Antibody Fv edits against ClpS

The target is the ATP-dependent Clp protease adapter protein ClpS from Actinomycetota.

Target sequence: MLERKTDEAIDKPWVTVVWDDPVNLMSYVTFVLRKLFGYSTDKAKELMMQVHTEGKAVVSTGDRDKVEGDVRKLHAAGLWATMQRDS

Starting Fv, with heavy (HC) and light (LC) chains each numbered sequentially: VH: EVQLVESGGGLVQPGGSLRLSCAASGYTITDRPLHWVRQAPGKGLEWVGMIAPLVDFTRFNPNFKDRFTISADTSKNTAYLQMNSLRAEDTAVYYCATADVLLQSLDYWGQGTLVTVSS VL: DIQMTQSPSSLSASVGDRVTITCKSSQSLLNKSNGLNALAWYQQKPGKAPKLLIYWASSLQSGVPSRFSGSGSGTDFTLTISSLQPEDFATYYCQQSWSMPWTFGQGTKVEIK

The predicted pose of the binder on its target:
Amino acid sequence: MLERKTDEAIDKPWVTVVWDDPVNLMSYVTFVLRKLFGYSTDKAKELMMQVHTEGKAVVSTGDRDKVEGDVRKLHAAGLWATMQRDS
Amino acid sequence: EVQLVESGGGLVQPGGSLRLSCAASGYTITDRPLHWVRQAPGKGLEWVGMIAPLVDFTRFNPNFKDRFTISADTSKNTAYLQMNSLRAEDTAVYYCATADVLLQSLDYWGQGTLVTVSS
Amino acid sequence: DIQMTQSPSSLSASVGDRVTITCKSSQSLLNKSNGLNALAWYQQKPGKAPKLLIYWASSLQSGVPSRFSGSGSGTDFTLTISSLQPEDFATYYCQQSWSMPWTFGQGTKVEIK
């Protein structure tokens, strides 16, 4: 049986990076990650703490188009985000 | 391209209420945070607050002590500033502006609408 | 709240002069993660909305003449107009975007003699 999701795994060289920025409270970062990406409260807090303590966190992965869309949603929520190729 | 047009300003008595509108065109308001900034006659600029419509989140300058609220109607591509319990010191031109998060600055501004609070 | 103090409050200068306006913040605006300062400069002409000139302390906004430049880091920032033109009559504001509430300096009015 042929499944299409195998082809999408080959095209996941991109990551979405959220950067620490002083404008946004940690509780807001947690809220946005839950709202946009459907993370559990625990996972969203884990990623938020990584942003806060390490300066950045990877919050999604995917092909270029998916990650571009994720960056746009984060910008619309007022969070600093970039995309980069997963080395 | 991006345009913001404020409306709803006018003369209001102290203690009154007024709702300002910021109609956006050239972009969809869920794509960017939107801010309100005011300027009293002959004075400087004061940040009032903001909305991120995509996530329905607002922040306010604490100087307004819950007298003001910000909302958006995405079907009309319009943001609103509801002002209650108005005082003479609220007399100002009210601007809406978009924020570009990559610049962390206010890159497009409307023309402003004048609110006069006077007996 | 971060206090933004501009100086001078007003100045008079001739066309062709170099004009310098300073802005001091009550705390550092330097974002250690990217090395950029969360500071913008705006120009406002009478009866008009403010116009963004400079973002990130030193980056020139598209369409702004190259005679405008910004410098500084941390708490001390400068806007320079290298050769003042008649259309530069305006009030200039610095603004921090480090934390909300975002705050502006009191403004510097530039008048041409």

All structures and outcomes here are model predictions, not experimental results.

Round 1 applies HC A52->V and HC L54->T to the starting design, the initial reference, and is predicted to destabilize the complex severely. HC A52 rests on target A77 and HC L54 on target K73 and A76, but the variant cannot be placed reliably. Beta-branched side chains may fit poorly against this helix, though neither edit is isolated.

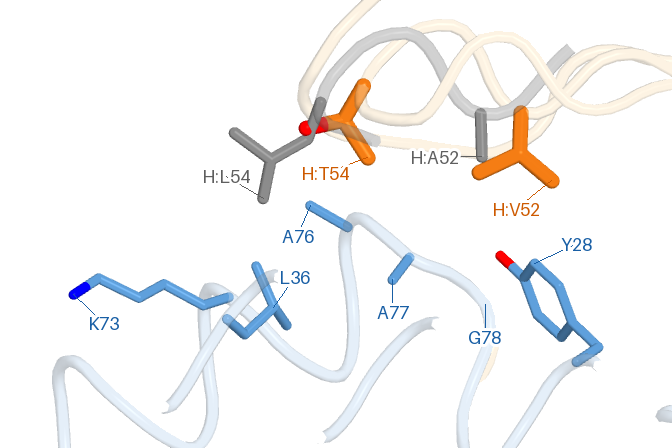
HC A52->V and HC L54->T near target K73, A76 and A77, with old side chains gray, new ones orange and target residues blue. The close-ups each come from a single predicted structure, whose polar contacts are dashed; the text counts only contacts that most of the models share.

Round 2 pairs HC T30->D with LC N34->D, and predicted binding is reduced. HC T30 only grazes target A76, while LC N34 lies against target W80. A charge beside that indole could be costly, but no dependable structure emerges to show which aspartate matters.

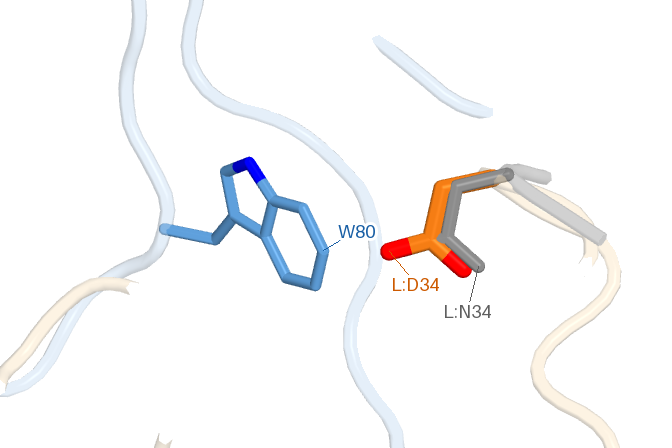
LC N34->D beside target W80, overlaid on the reference pose.

In round 3, LC L29->F is predicted to be tolerated, without improving on the reference. Neither side chain keeps contact with the target. Nearby LC L36 gains packing against target W80, to no evident benefit.

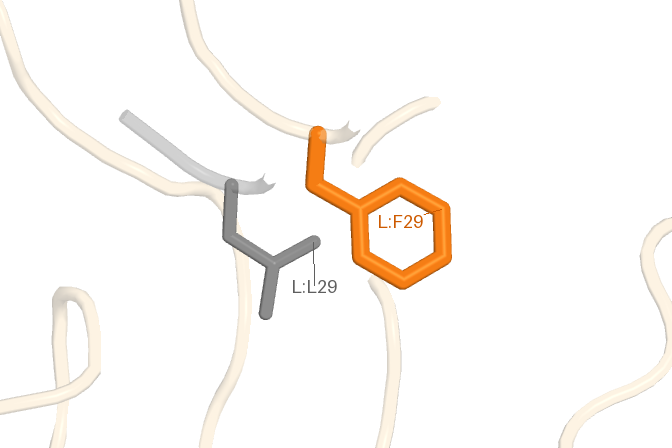
LC L29->F, with no target residue close enough to draw.

Round 4 tries HC L54->E, which is predicted to be highly damaging. The leucine's packing against target K73 and A76 gives way to an uncertain binding mode. Although glutamate might pair with lysine, this site seems to prefer a nonpolar partner.

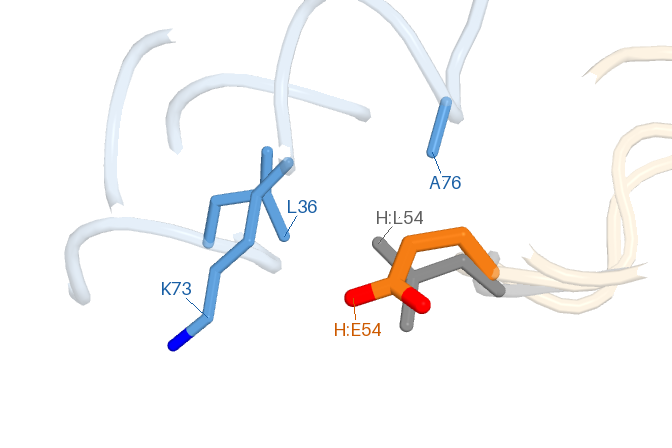
HC L54->E with target L36, K73 and A76.

With HC L54->F and HC L102->V in round 5, predicted binding is sharply reduced. The original leucines meet the same target helix, HC L54 at K73 and A76 and HC L102 at H75, and the variant has no reliable placement. The ring may be too bulky, the valine too short, or both.

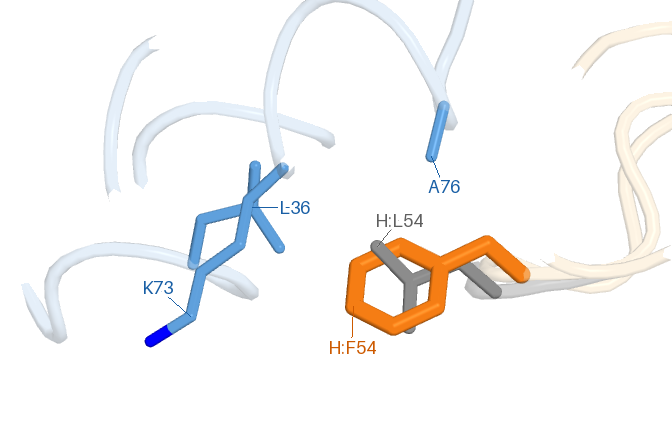
HC L54->F with target L36, K73 and A76.

Round 6, HC P33->Y, is predicted to destabilize the complex greatly. The compact CDR-H1 proline sits against target A76, where a tyrosine plausibly lacks room. The model finds no convincing arrangement for the variant.

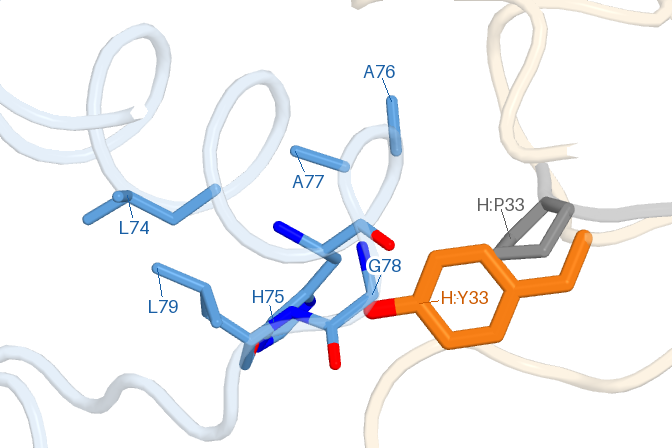
HC P33->Y overlaid on the reference pose, beside target L74 through L79.

Round 7 combines HC F57->L and HC L102->Y, a pair predicted to be very damaging. Beforehand, HC F57 meets target Y28 and F31, and HC L102 meets target H75; afterward the docking is uncertain. Lost aromatic packing is one possible cause, but the tyrosine may contribute too.

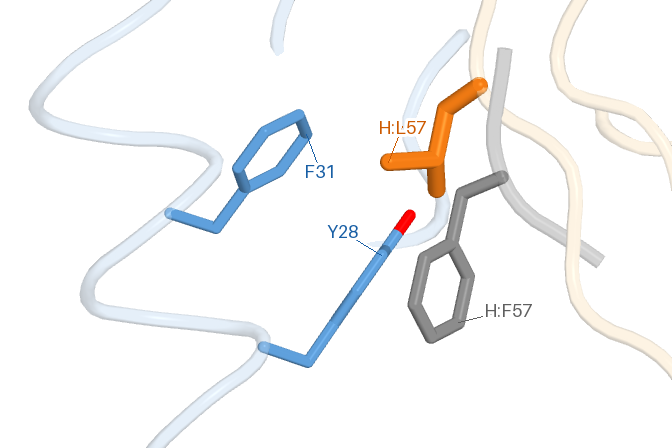
HC F57->L with target Y28 and F31.

After LC S33->N and LC S99->Y in round 8, predicted binding is essentially unchanged, and the reference stays. The asparagine turns a glancing contact with target D20 into a hydrogen bond, perhaps too exposed to water to add much. The tyrosine, like the serine it replaces, only brushes target P22 and V23.

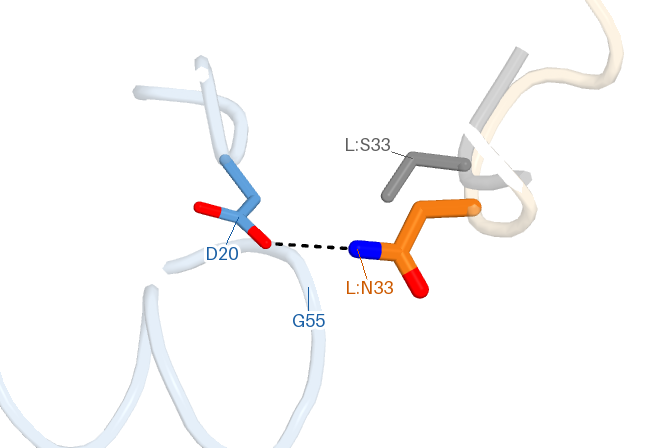
LC S33->N with target D20 and G55.

Round 9 makes HC L54->A and LC S99->R and is predicted to destabilize the complex. Alanine keeps target A76 but no longer reaches K73, while the arginine merely skims target D21 and P22. New packing of HC P33 on target G78 and HC R59 on target L25 apparently does not compensate.

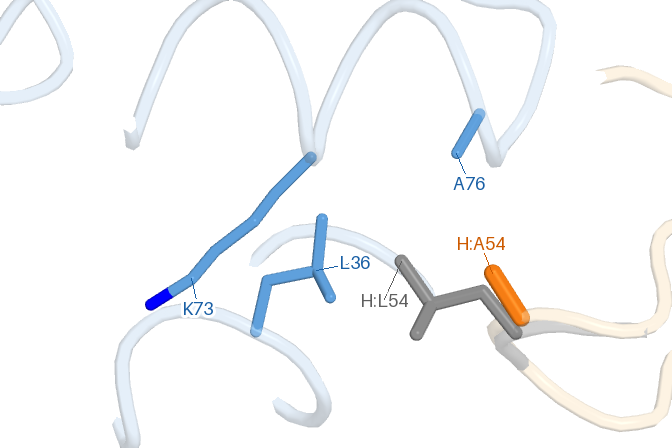
HC L54->A with target L36, K73 and A76.

In round 10, HC P33->I and LC W56->M are predicted to be tolerated, and are not kept. HC I33 meets target A77 instead of A76, and LC M56 loses the tryptophan's contact with target W80. HC L102 shifts from target H75 to W80, possibly offsetting that loss, while LC W98 loses its backbone hydrogen bond to target V23.

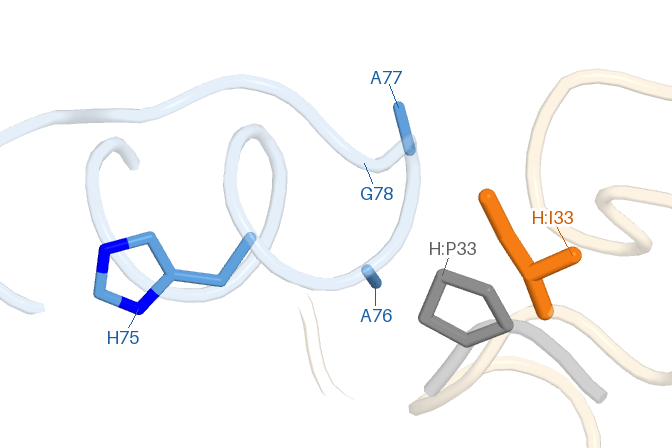
HC P33->I with target H75 through G78.

Round 11 introduces LC W98->R, which is predicted to be advantageous and becomes the reference. Both side chains at this CDR-L3 position lie against target P22, and the backbone hydrogen bond to target V23 drops out with arginine. These contacts do not explain the gain.

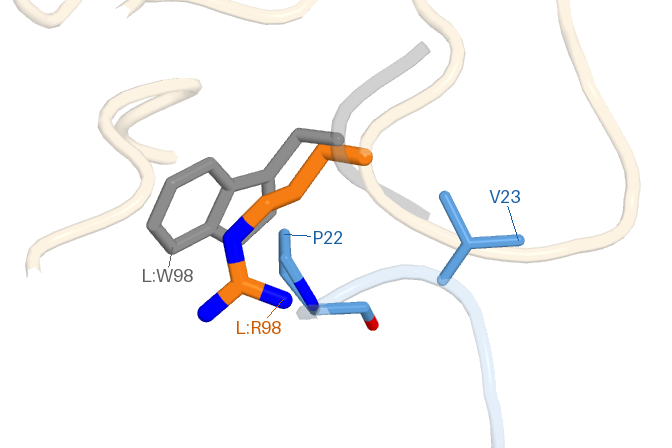
LC W98->R with target P22 and V23.

Round 12 tests HC L102->Y alone, and predicted binding is reduced. Tyrosine retains the packing on target H75, adds target W80, and hydrogen-bonds to H75 and the target A81 backbone. The LC also gains packing, but HC P33 leaves target A76. The larger ring may shift the Fv's seating, so richer local contacts need not mean a better complex.

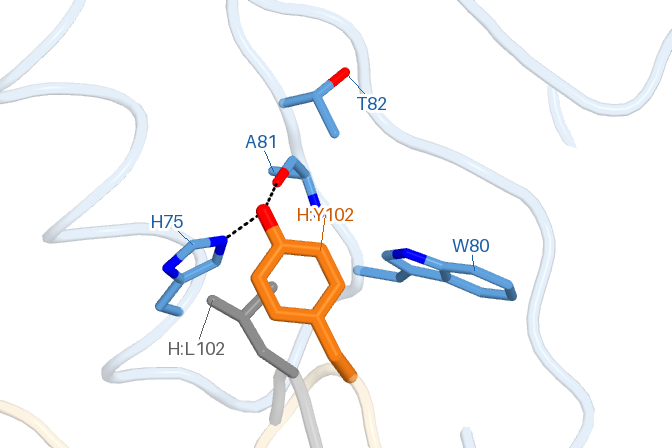
HC L102->Y with target H75, W80, A81 and T82.

HC R32->G, in round 13, is predicted to be damaging. Either residue only grazes target A76, but neighboring HC P33 slides from target A76 to G78, and LC N34 replaces LC W56 against target W80. Glycine may loosen CDR-H1.

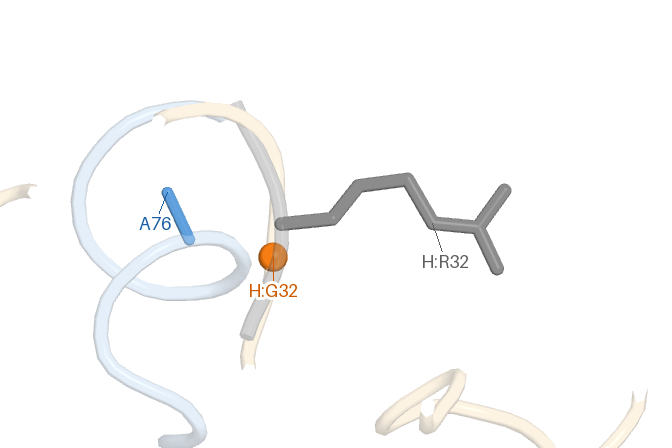
HC R32->G with target A76.

Round 14 makes HC A52->L, and predicted binding is greatly reduced. The alanine methyl fits against target A77, whereas the leucine variant yields no trustworthy pose. Together with round 1, this suggests little room for anything larger.

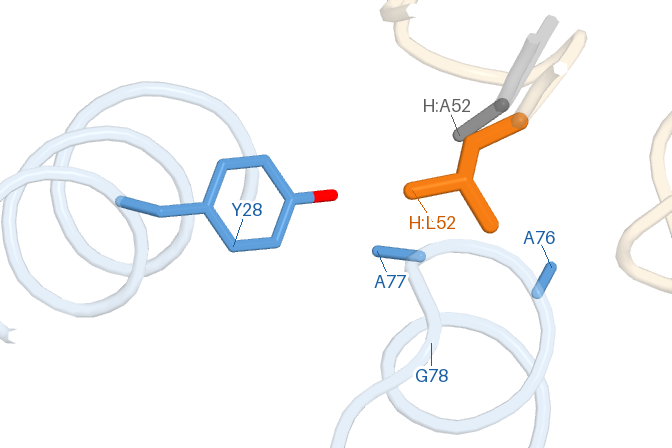
HC A52->L with target Y28, A76, A77 and G78.

Round 15 joins HC V55->I to LC R98->I and is predicted to destabilize the complex. HC I55 keeps target F31, K35 and L36 but trades A77 for Y28, and LC I98 still meets target P22. Despite some new LC contacts, HC A52 loses target A77, HC Q104 its hydrogen bond to target D21, and LC M100 target V23. Added bulk may displace CDR-H2, though removing the arginine could matter as much.

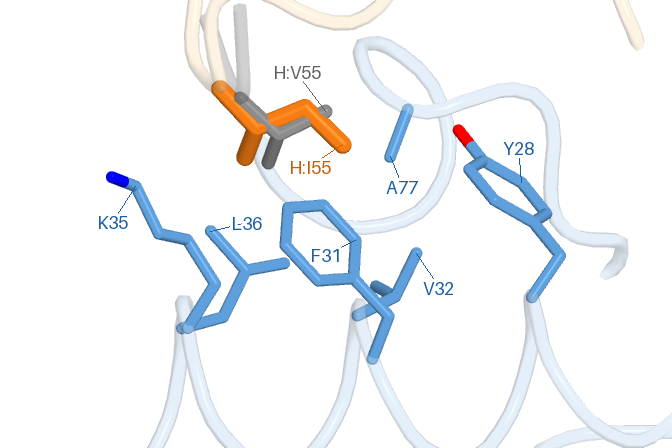
HC V55->I with target Y28, F31, K35, L36 and A77.

In round 16, HC T30->S and LC S97->T are predicted to stabilize the complex, and both enter the reference. Before and after, these positions only brush target A76 and V23, respectively. HC Q104 loses its hydrogen bond to target D21 and LC W56 its packing on target W80, so the contacts leave the improvement unexplained.

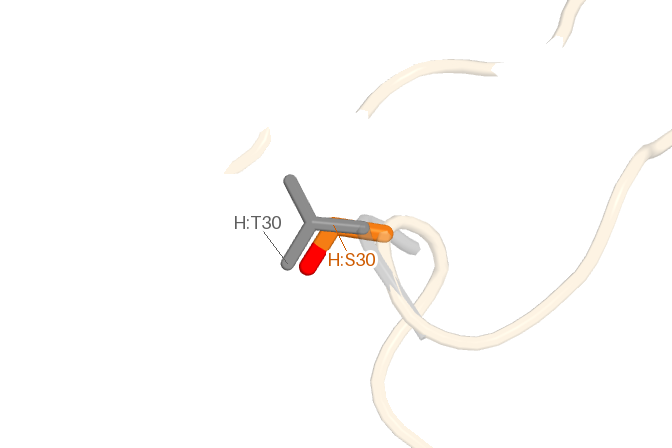
HC T30->S, with no target residue close enough to draw.

Round 17 brings LC R98->Y; predicted binding is improved and the edit is carried forward. In the current reference, arginine packs against target P22 and has the backbone hydrogen bond to target V23, and tyrosine preserves both. Its ring may suit the proline, although aromaticity alone is not the answer, since tryptophan fares worse than arginine in round 11.

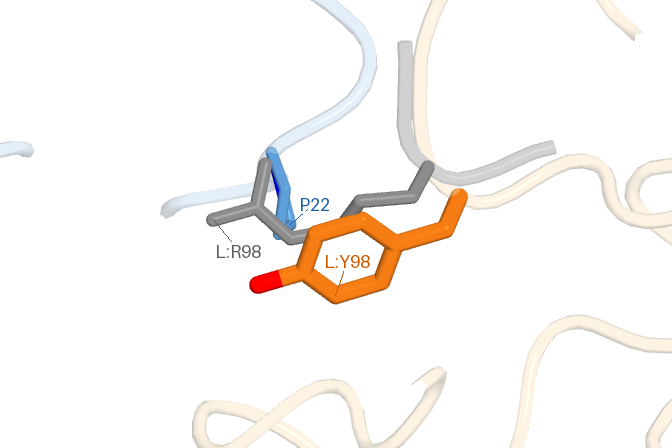
LC R98->Y with target P22.

Round 18 couples HC L102->Y with HC Q104->R, is predicted to be advantageous, and is kept. Where glutamine only skims target D21 and V23, arginine forms a salt bridge with D21, packs against V23 and hydrogen-bonds to the target G78 backbone. HC Y102 keeps target H75 but gives up W80. LC N31 gains a hydrogen bond to target D21, while HC V101 and LC S33 shed some packing. Round 12 makes the arginine a plausible source of the gain, but it is never tested alone and the reference has since changed.

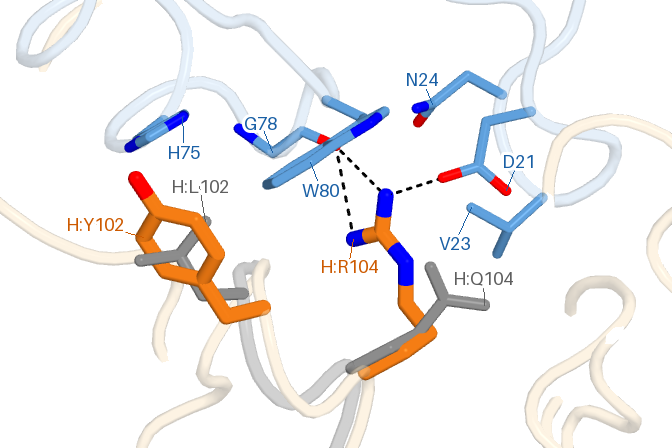
HC Q104->R and HC L102->Y with target D21, V23, H75, G78 and W80.

The best design is that of round 18, with predicted binding greatly improved over the start. It carries HC T30->S, HC L102->Y, HC Q104->R, LC S97->T and LC W98->Y.

Final sequence: VH: EVQLVESGGGLVQPGGSLRLSCAASGYTISDRPLHWVRQAPGKGLEWVGMIAPLVDFTRFNPNFKDRFTISADTSKNTAYLQMNSLRAEDTAVYYCATADVYLRSLDYWGQGTLVTVSS VL: DIQMTQSPSSLSASVGDRVTITCKSSQSLLNKSNGLNALAWYQQKPGKAPKLLIYWASSLQSGVPSRFSGSGSGTDFTLTISSLQPEDFATYYCQQTYSMPWTFGQGTKVEIK

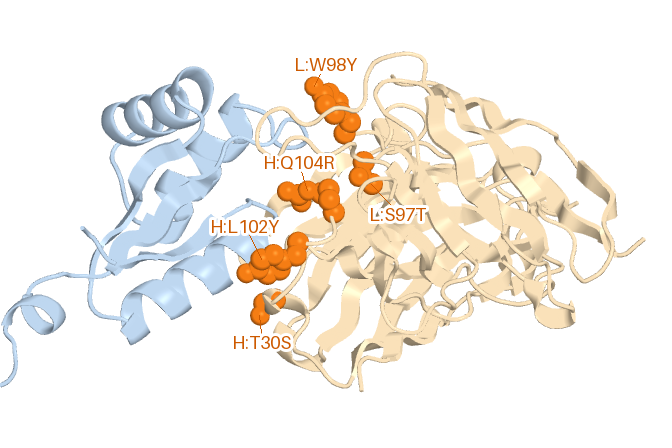
The final complex, with the target pale blue, the binder pale orange and side chains that differ from the start as orange spheres.

Against the target's helices, the predictions favor closely fitted nonpolar side chains: compact HC P33 on target A76, leucine at HC 54 against target L36, K73 and A76, valine at HC 55 against target F31, K35, L36 and A77, and aromatic HC F57 on target Y28 and F31. HC 52 is best left small, and HC V101 covers target H75 and W80.

At the target's D20 to L25 loop, they favor charge pairing and hydrogen bonds alongside packing. HC R104, introduced with HC Y102, pairs with target D21, and polar LC N31 and LC S33 bond to target D21 and D20. Tyrosine is preferred at LC 98 against target P22, while hydrophobic LC M100 and LC W102 meet target V23.

The predictions disfavor enlarging HC A52, an acid at HC 54, tyrosine at HC 33, glycine at HC 32, and HC L102->Y by itself. Every variant that replaces HC L54, HC V55 or HC F57 also fares worse, though mostly in paired edits, so the modelled preference is to leave CDR-H2 intact.